Student: The target is a DUF6429 family protein from a Streptococcus species: MVKRSAEQAQLDLTLALMYLNRFRERLPKSWGDVKAPYQSWKDYDFDVINQLDEDALIYQSSHRAKYITLTEDGIARAKAILSELEIEDFDF

The starting antibody Fv, numbered sequentially along each chain, is: VH: EVQLQESGPGLVQPSQSLSITCTVSGFSLSSYAVHWVRQSPGKGLEWLGVIRSQGTKSYNAAFISRLSISKDNSKSQVFFKMNSLQTNDTAIYFCVRMLKSSRSLAYWGQGTLVTVSA VL: DVLMTQTPLSLPVSLGDQASISCRSSQTLILGDGDSFLEWYLQKPGQSPKLLIYKVSNRASGVPDRFSGSGSGTDFTLKISRVEAADLGVYYCFQSVHSPRTFGGGTKLEIK

Here is the predicted structure of the unmutated complex.
Amino acid sequence: MVKRSAEQAQLDLTLALMYLNRFRERLPKSWGDVKAPYQSWKDYDFDVINQLDEDALIYQSSHRAKYITLTEDGIARAKAILSELEIEDFDF
Amino acid sequence: EVQLQESGPGLVQPSQSLSITCTVSGFSLSSYAVHWVRQSPGKGLEWLGVIRSQGTKSYNAAFISRLSISKDNSKSQVFFKMNSLQTNDTAIYFCVRMLKSSRSLAYWGQGTLVTVSA
Amino acid sequence: DVLMTQTPLSLPVSLGDQASISCRSSQTLILGDGDSFLEWYLQKPGQSPKLLIYKVSNRASGVPDRFSGSGSGTDFTLKISRVEAADLGVYYCFQSVHSPRTFGGGTKLEIK
Repeated sequence: MVKRSAEQAQLDLTLALMYLNRFRERLPKSWGDVKAPYQSWKDYDFDVINQLDEDALIYQSSHRAKYITLTEDGIARAKAILSELEIEDFDF
Repeated sequence: EVQLQESGPGLVQPSQSLSITCTVSGFSLSSYAVHWVRQSPGKGLEWLGVIRSQGTKSYNAAFISRLSISKDNSKSQVFFKMNSLQTNDTAIYFCVRMLKSSRSLAYWGQGTLVTVSA
Repeated sequence: DVLMTQTPLSLPVSLGDQASISCRSSQTLILGDGDSFLEWYLQKPGQSPKLLIYKVSNRASGVPDRFSGSGSGTDFTLKISRVEAADLGVYYCFQSVHSPRTFGGGTKLEIK
């Protein structure tokens, strides 16, 4: 069993929560068959958000934005965390 | 000053494994991700994978079956290992760090040439 | 994988000319708040690639203002208003939105 520090756990669990609470905006139909990336509200510790952003697991456009965007890598990591914790994943 | 430097074997025989060490300075591996990119005549520039601050990895799916990235934060070293080399794996291999908050590959090592000779 | 198609493959110029390089992605490069993540790199002979432009139009530190990037969605352009000898080399576009991250095939800027 892989041990992780409390700091690593805070990053992982926050990312997993961002994924569980994700939402997606509608895009203009003029953009064709394109789907908006998933987003999540910034309801977490700023140091954690900043580190997840530095690791490109999320994207924040500014520190003043009210939400973050989950990247493809962030989604993949969140799904791996859910699987490790035996939490059921879901689609919209 | 951010620096990355690759150290590799130069010559590898087909079917053998490649090991490259990236030594970094000017930043902490506990705070920044390190990416791997290679450049070959046949495929140009290819992104291979990343190891992140907490040790999580993402690999290019084309390489996932034979690529392993690891690191030692206390030594400021990232380790790249790729199995089952073929001649088309001949390339210059780079370790790269992103520019903060921009997702761009700003800090490149000088690269190390790996030749796979049949 | 997201295909990044650059045109032209080779661009012969005279010094002082304006140069224009196109990059087209097979998928949109929009990520969060409408930001697009398209970068341009220049690789001079014997050197590692160097970042020129990030997020479509932002010049990296030390990049002169004769370089400009533009575009949206899937179509992007790098322009050089007056080519200097230091600008010769191979230009690559790069996307970091989709996994795996992918580069264009390159455009060689060279003297006529």

Tutor: Every structure here, and every gain, loss or tie, is a computational estimate rather than a measurement.

Student: Heavy Arg52 forms a salt bridge with target Asp73 and hydrogen-bonds to the Asp55 backbone, while heavy Arg103 grazes target Ala56 and Thr71. Do heavy R52Y and R103L undermine what the parent does well?

Tutor: Yes, predicted binding falls. The tyrosine hydrogen-bonds to target Asp73 but loses the salt bridge and backbone bond. The leucine's packing against target Ala56 probably cannot compensate.

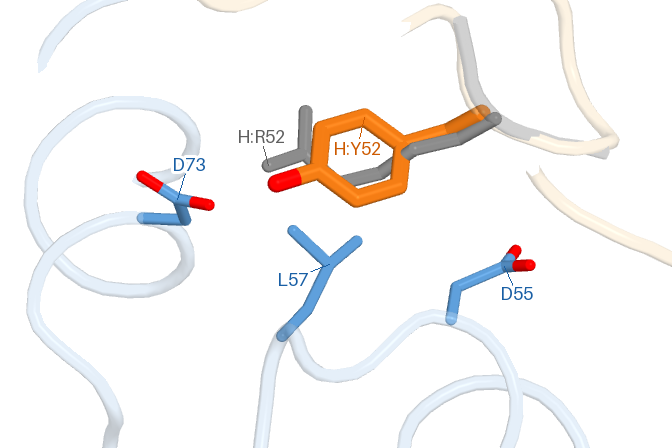
Heavy R52Y beside target Asp55, Leu57 and Asp73, with the old side chain gray, the new one orange and the target blue. The close-ups each come from a single predicted structure, whose polar contacts are dashed; only those that persist from model to model count as bonds in the text.

Student: Light Ser99 hydrogen-bonds through its backbone to target Glu72. Say whether light S99T raises binding.

Tutor: It does, by a large predicted margin, and this mutant becomes the parent. Threonine keeps that bond and adds one to target Asp73, perhaps because its methyl group orients the hydroxyl.

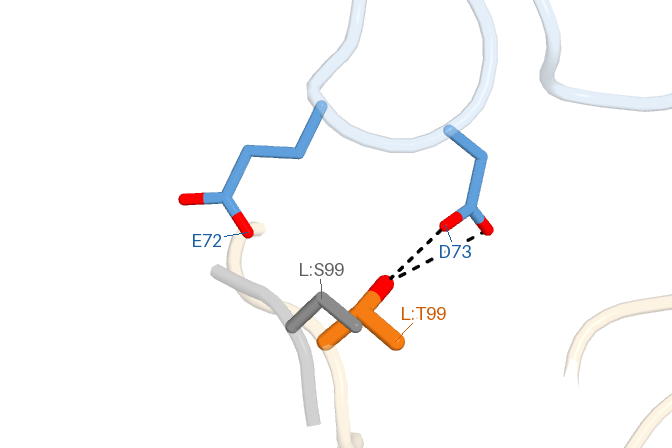
Light S99T beside target Glu72 and Asp73.

Student: Heavy Tyr32 rests on target Glu54, light Ile30 has no stable contact, and light Phe37 meets target Tyr59. Would heavy Y32S with light I30Y and F37M make the binder better?

Tutor: Probably, yes, so all three carry forward. Light Tyr30 hydrogen-bonds to target Glu25 and lies against Leu27, Trp31 and Pro37, a patch that seems suited to a ring with a polar tip. The methionine still meets target Tyr59. The serine makes little contact, but heavy Arg97 and Arg103 gain salt bridges to target Glu54 and Asp53, respectively. No single mutation can take the credit.

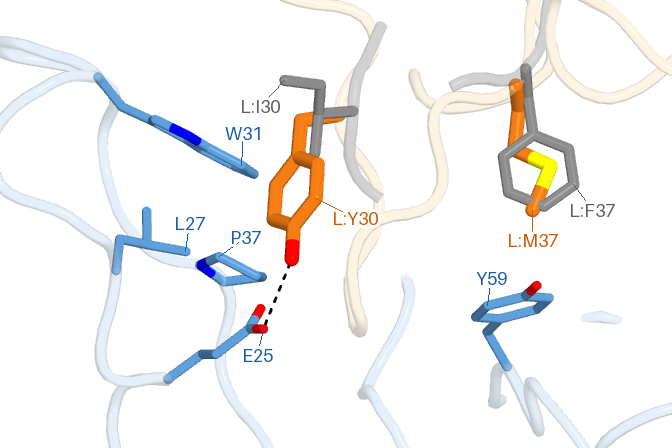
Light I30Y and F37M beside target Glu25, Leu27, Trp31, Pro37 and Tyr59.

Student: Heavy Lys100 skims target Asn50, Asp53 and Glu54, and light Gly34 skims target Glu25 and Trp31. How do heavy K100R and light G34A affect recognition?

Tutor: Predicted recognition is essentially the same, so the parent stays. The arginine hydrogen-bonds to target Asn50 and pairs with Asp53, while the alanine remains peripheral. The cost of shedding water may cancel those polar gains.

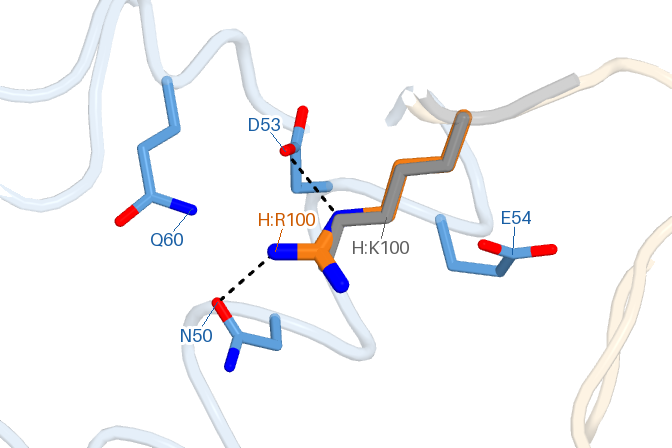
Heavy K100R beside target Asn50, Asp53, Glu54 and Gln60.

Student: Heavy Ser31's backbone bonds to target Gln51. Heavy Arg103 pairs with target Asp53 and bonds to its backbone and that of Ile58. Light Gly34 is peripheral. Do heavy S31L and R103K with light G34P improve binding, or are they a liability?

Tutor: They are a major predicted liability. Leucine and proline make no lasting contact, and lysine keeps the salt bridge without the backbone bonds. Those losses may matter, or proline may strain its loop.

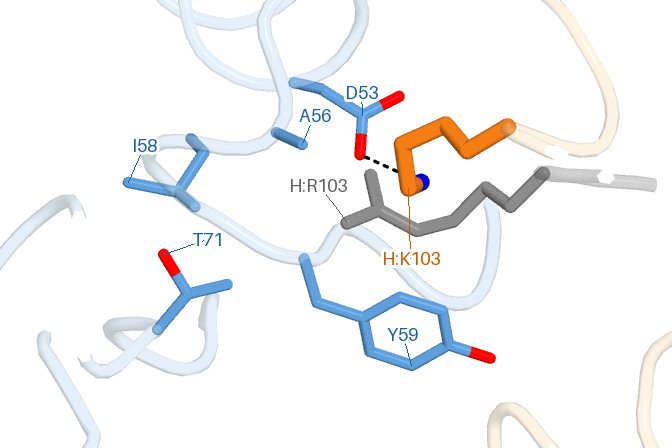
Heavy R103K beside target Asp53, Ala56, Ile58, Tyr59 and Thr71.

Student: Heavy Arg52 holds target Asp55 and Asp73, while light Val97 brushes target Glu72. Characterise the outcome of heavy R52W with light V97F.

Tutor: Severely impaired binding, as modelled. The phenylalanine reaches target Pro37 and Thr69, but the tryptophan only rests against target Asp55 and Ala56. As with tyrosine, a ring seems a poor substitute for positive charge between target Asp55 and Asp73.

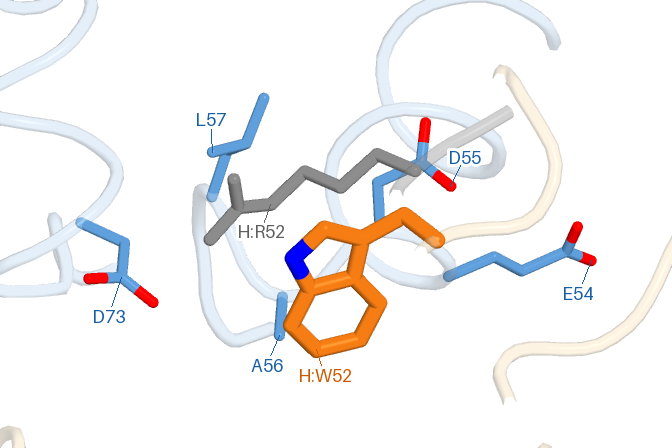
Heavy R52W beside target Glu54, Asp55, Ala56, Leu57 and Asp73.

Student: Heavy Arg103 pairs with target Asp53, light Asp33 hydrogen-bonds to target Gln39 and Ser61, and light His98 to target Glu72. Do heavy R103Y with light D33L and H98D undermine the parent?

Tutor: Yes, expected binding drops. The leucine packs broadly, including against target Tyr59 and Tyr67, but gives up the side-chain hydrogen bonds. The tyrosine loses the salt bridge, and the new aspartate probably repels target Glu72. Any of these could contribute.

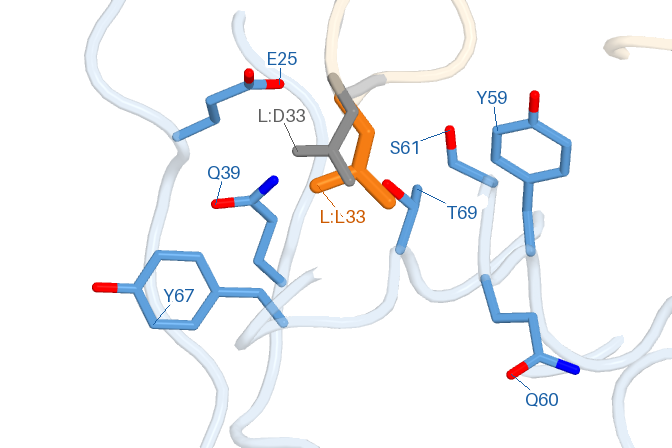
Light D33L beside target Glu25, Gln39, Tyr59, Gln60, Ser61 and Tyr67.

Student: Heavy Ser32 grazes target Gln51, Glu54 and Asp55, and heavy Ser58 grazes target Asp73. Do heavy S32N and S58V raise binding?

Tutor: They don't; they are predicted to lower it. The asparagine scarcely reaches target Glu54, and the valine scarcely reaches target Asp73, so the contacts don't explain the decline.

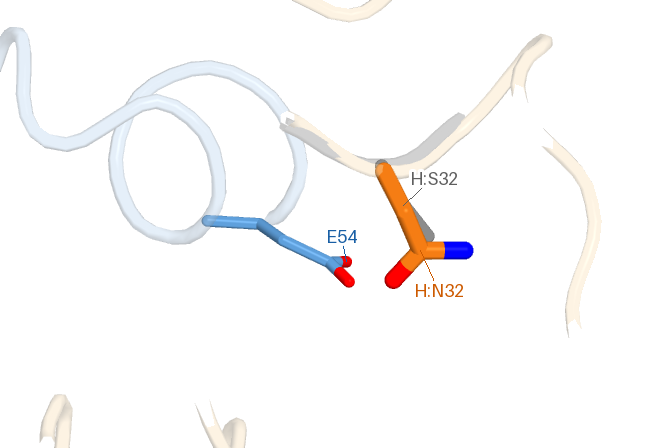
Heavy S32N beside target Glu54.

Student: Heavy Ser101 and Ser104 have no consistent target contact. Would heavy S101L and S104A make the binder better?

Tutor: Probably, yes, and this mutant becomes the parent. The leucine settles against target Gln60 and His63, while the alanine stays clear. Heavy Arg103 trades its bonds to target Asp53 for contacts with Thr71 and the Ala56 backbone. Added packing, a shifted loop or both may be responsible.

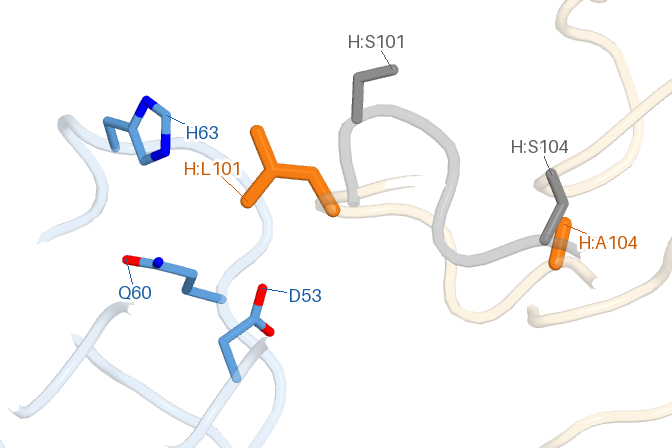
Heavy S101L and S104A beside target Asp53, Gln60 and His63, with the old binder laid onto the new pose.

Student: Light Val97 only brushes target Glu72. What does light V97I do to recognition?

Tutor: Modelled recognition suffers greatly. Isoleucine adds no contact, yet heavy Leu101 leaves target Gln60 and His63, and heavy Arg103 returns to target Asp53. Extra bulk here may disturb neighbouring loops, which would also fit the phenylalanine mutant.

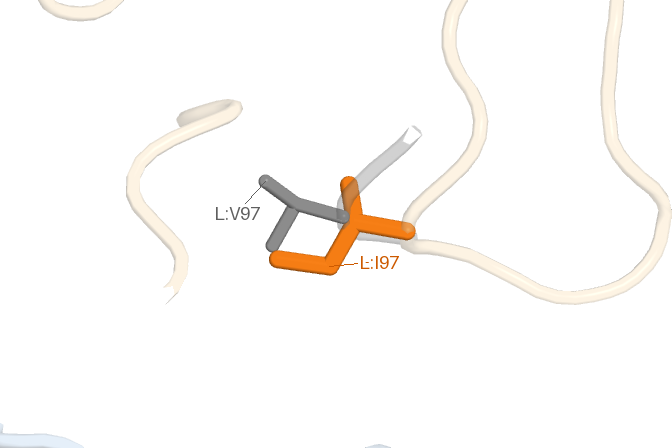
Light V97I, with no target residue close enough to draw.

Student: Light Tyr30 covers the patch around target Glu25, light Leu31 meets target Tyr59 and Thr69, and light Thr99 bonds to target Asp73. Are light Y30E, L31M and T99I an improvement or a liability?

Tutor: A serious liability, by prediction. The glutamate abandons the patch, perhaps repelled by target Glu25. The methionine exchanges target Thr69 for Thr71, and the isoleucine touches target Asp73 with no hydroxyl to offer it.

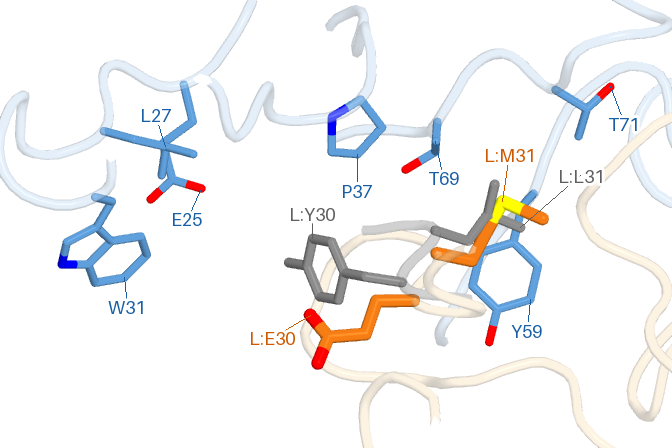
Light L31M and Y30E beside target Glu25, Leu27, Trp31, Pro37, Tyr59, Thr69 and Thr71.

Student: Heavy Leu101 lies against target Gln60 and His63, and light Gly32 skims several target residues, including Pro37 and Gln39. Characterise the outcome of heavy L101M with light G32P.

Tutor: Much weaker computed binding. The methionine keeps the leucine's partners, and the proline presses against target Pro37 and Gln39. However, light Leu31 loses its packing with target Tyr59 and its bond to Thr69, suggesting that proline distorts the loop.

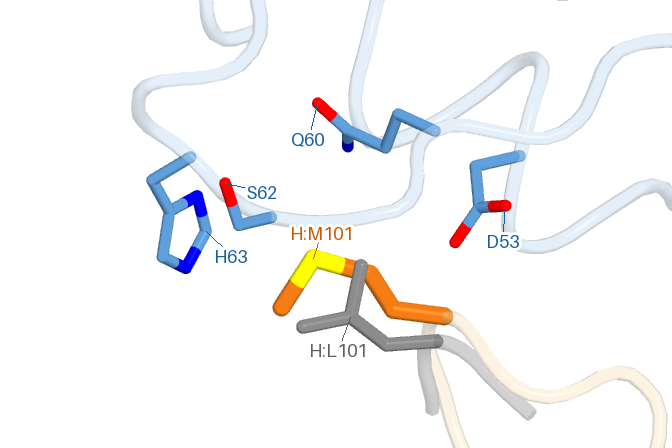
Heavy L101M beside target Asp53, Gln60, Ser62 and His63.

Student: Heavy Ser31 and light Leu31 make backbone hydrogen bonds with target Gln51 and Thr69, respectively. Do heavy S31N and light L31W undermine the parent?

Tutor: Yes, predicted binding weakens. The asparagine keeps its bond. The tryptophan spreads onto target Pro37 and Thr71 but loses the Thr69 bond, possibly because its bulk displaces the backbone.

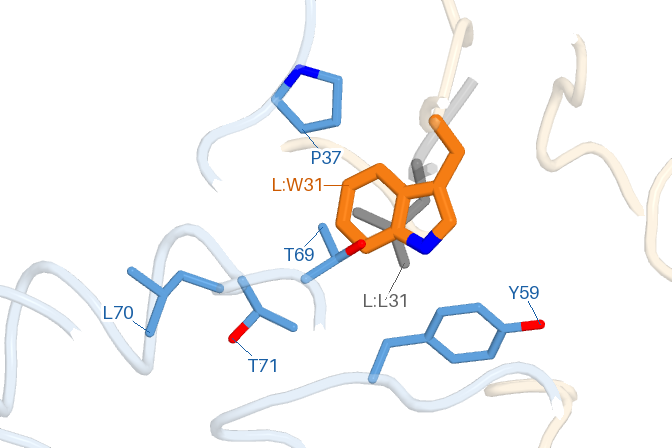
Light L31W beside target Pro37, Tyr59, Thr69, Leu70 and Thr71.

Student: Heavy Ala33 grazes target Glu54 and Asp55, and light Tyr30 bonds to target Glu25. Say whether heavy A33E with light Y30E raises binding.

Tutor: It doesn't; expected binding falls sharply. The modelled complex is too uncertain to assign contacts, though placing acids near target acids plausibly causes repulsion.

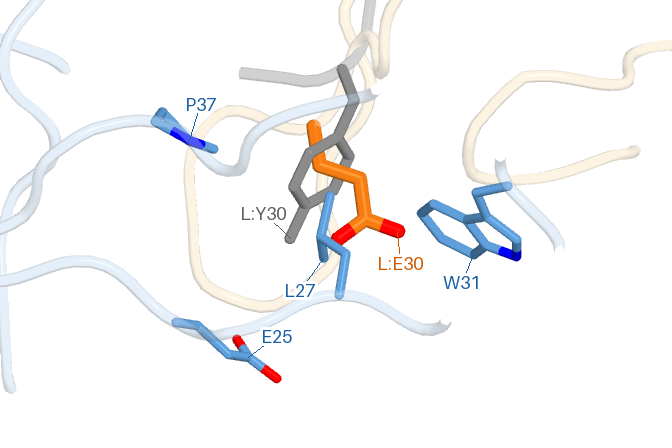
Light Y30E with target Glu25, Leu27, Trp31 and Pro37.

Student: Light Lys55 hydrogen-bonds to target Tyr59, and light Thr99 to target Glu72 and Asp73. Would light K55R and T99E make the binder better?

Tutor: Probably not; it looks far worse. The arginine loses the bond to target Tyr59. The glutamate keeps the backbone bond but replaces a donor with negative charge beside target Asp73, a likely mismatch.

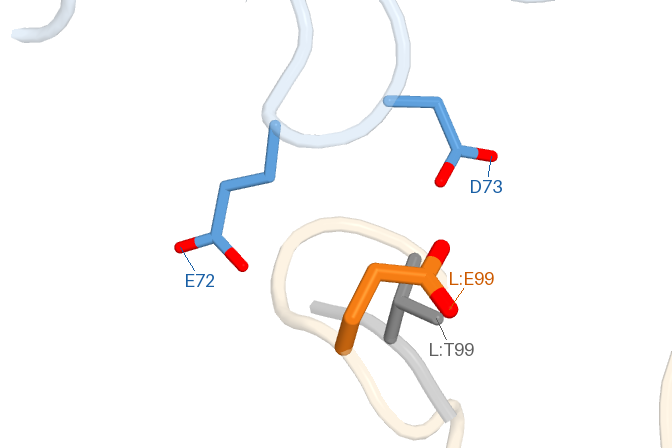
Light T99E beside target Glu72 and Asp73.

Student: Which design is best overall?

Tutor: The one carrying heavy Y32S, S101L and S104A with light I30Y, F37M and S99T. It has a confidently modelled interface and is predicted to bind far better than the start: VH: EVQLQESGPGLVQPSQSLSITCTVSGFSLSSSAVHWVRQSPGKGLEWLGVIRSQGTKSYNAAFISRLSISKDNSKSQVFFKMNSLQTNDTAIYFCVRMLKLSRALAYWGQGTLVTVSA VL: DVLMTQTPLSLPVSLGDQASISCRSSQTLYLGDGDSMLEWYLQKPGQSPKLLIYKVSNRASGVPDRFSGSGSGTDFTLKISRVEAADLGVYYCFQSVHTPRTFGGGTKLEIK

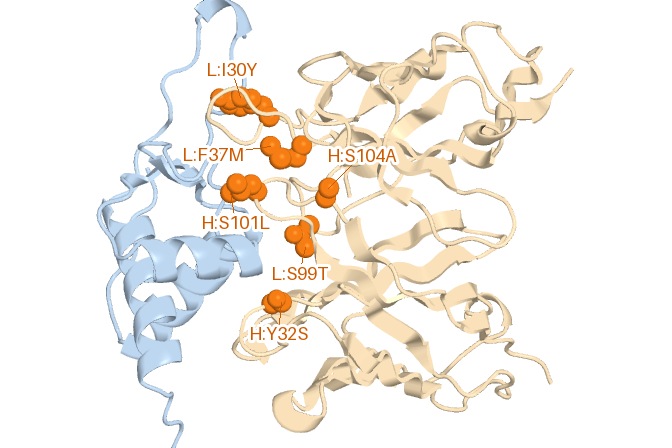
The final complex, with the target pale blue, the binder pale orange and the mutated side chains as orange spheres.

Student: What does this target want from a binder?

Tutor: The predictions favor donors and positive charges facing its acids: heavy Arg52 at target Asp55 and Asp73, heavy Arg97 at target Glu54, and light His98 and Thr99 at target Glu72 and Asp73. Only the threonine's benefit is isolated by a single mutation.

They also favor light Tyr30 on the patch around target Trp31, light Leu31 against target Tyr59 and Thr69, and heavy Leu101 against target Gln60 and His63, though that evidence comes from combined mutations.

They disfavor extra bulk at light 97 and, less separably, rings at heavy 52, prolines at light 32 or 34, and acids at heavy 33 or light 30, 98 and 99. Extra packing is no guarantee of better predicted binding, especially when it displaces existing hydrogen bonds.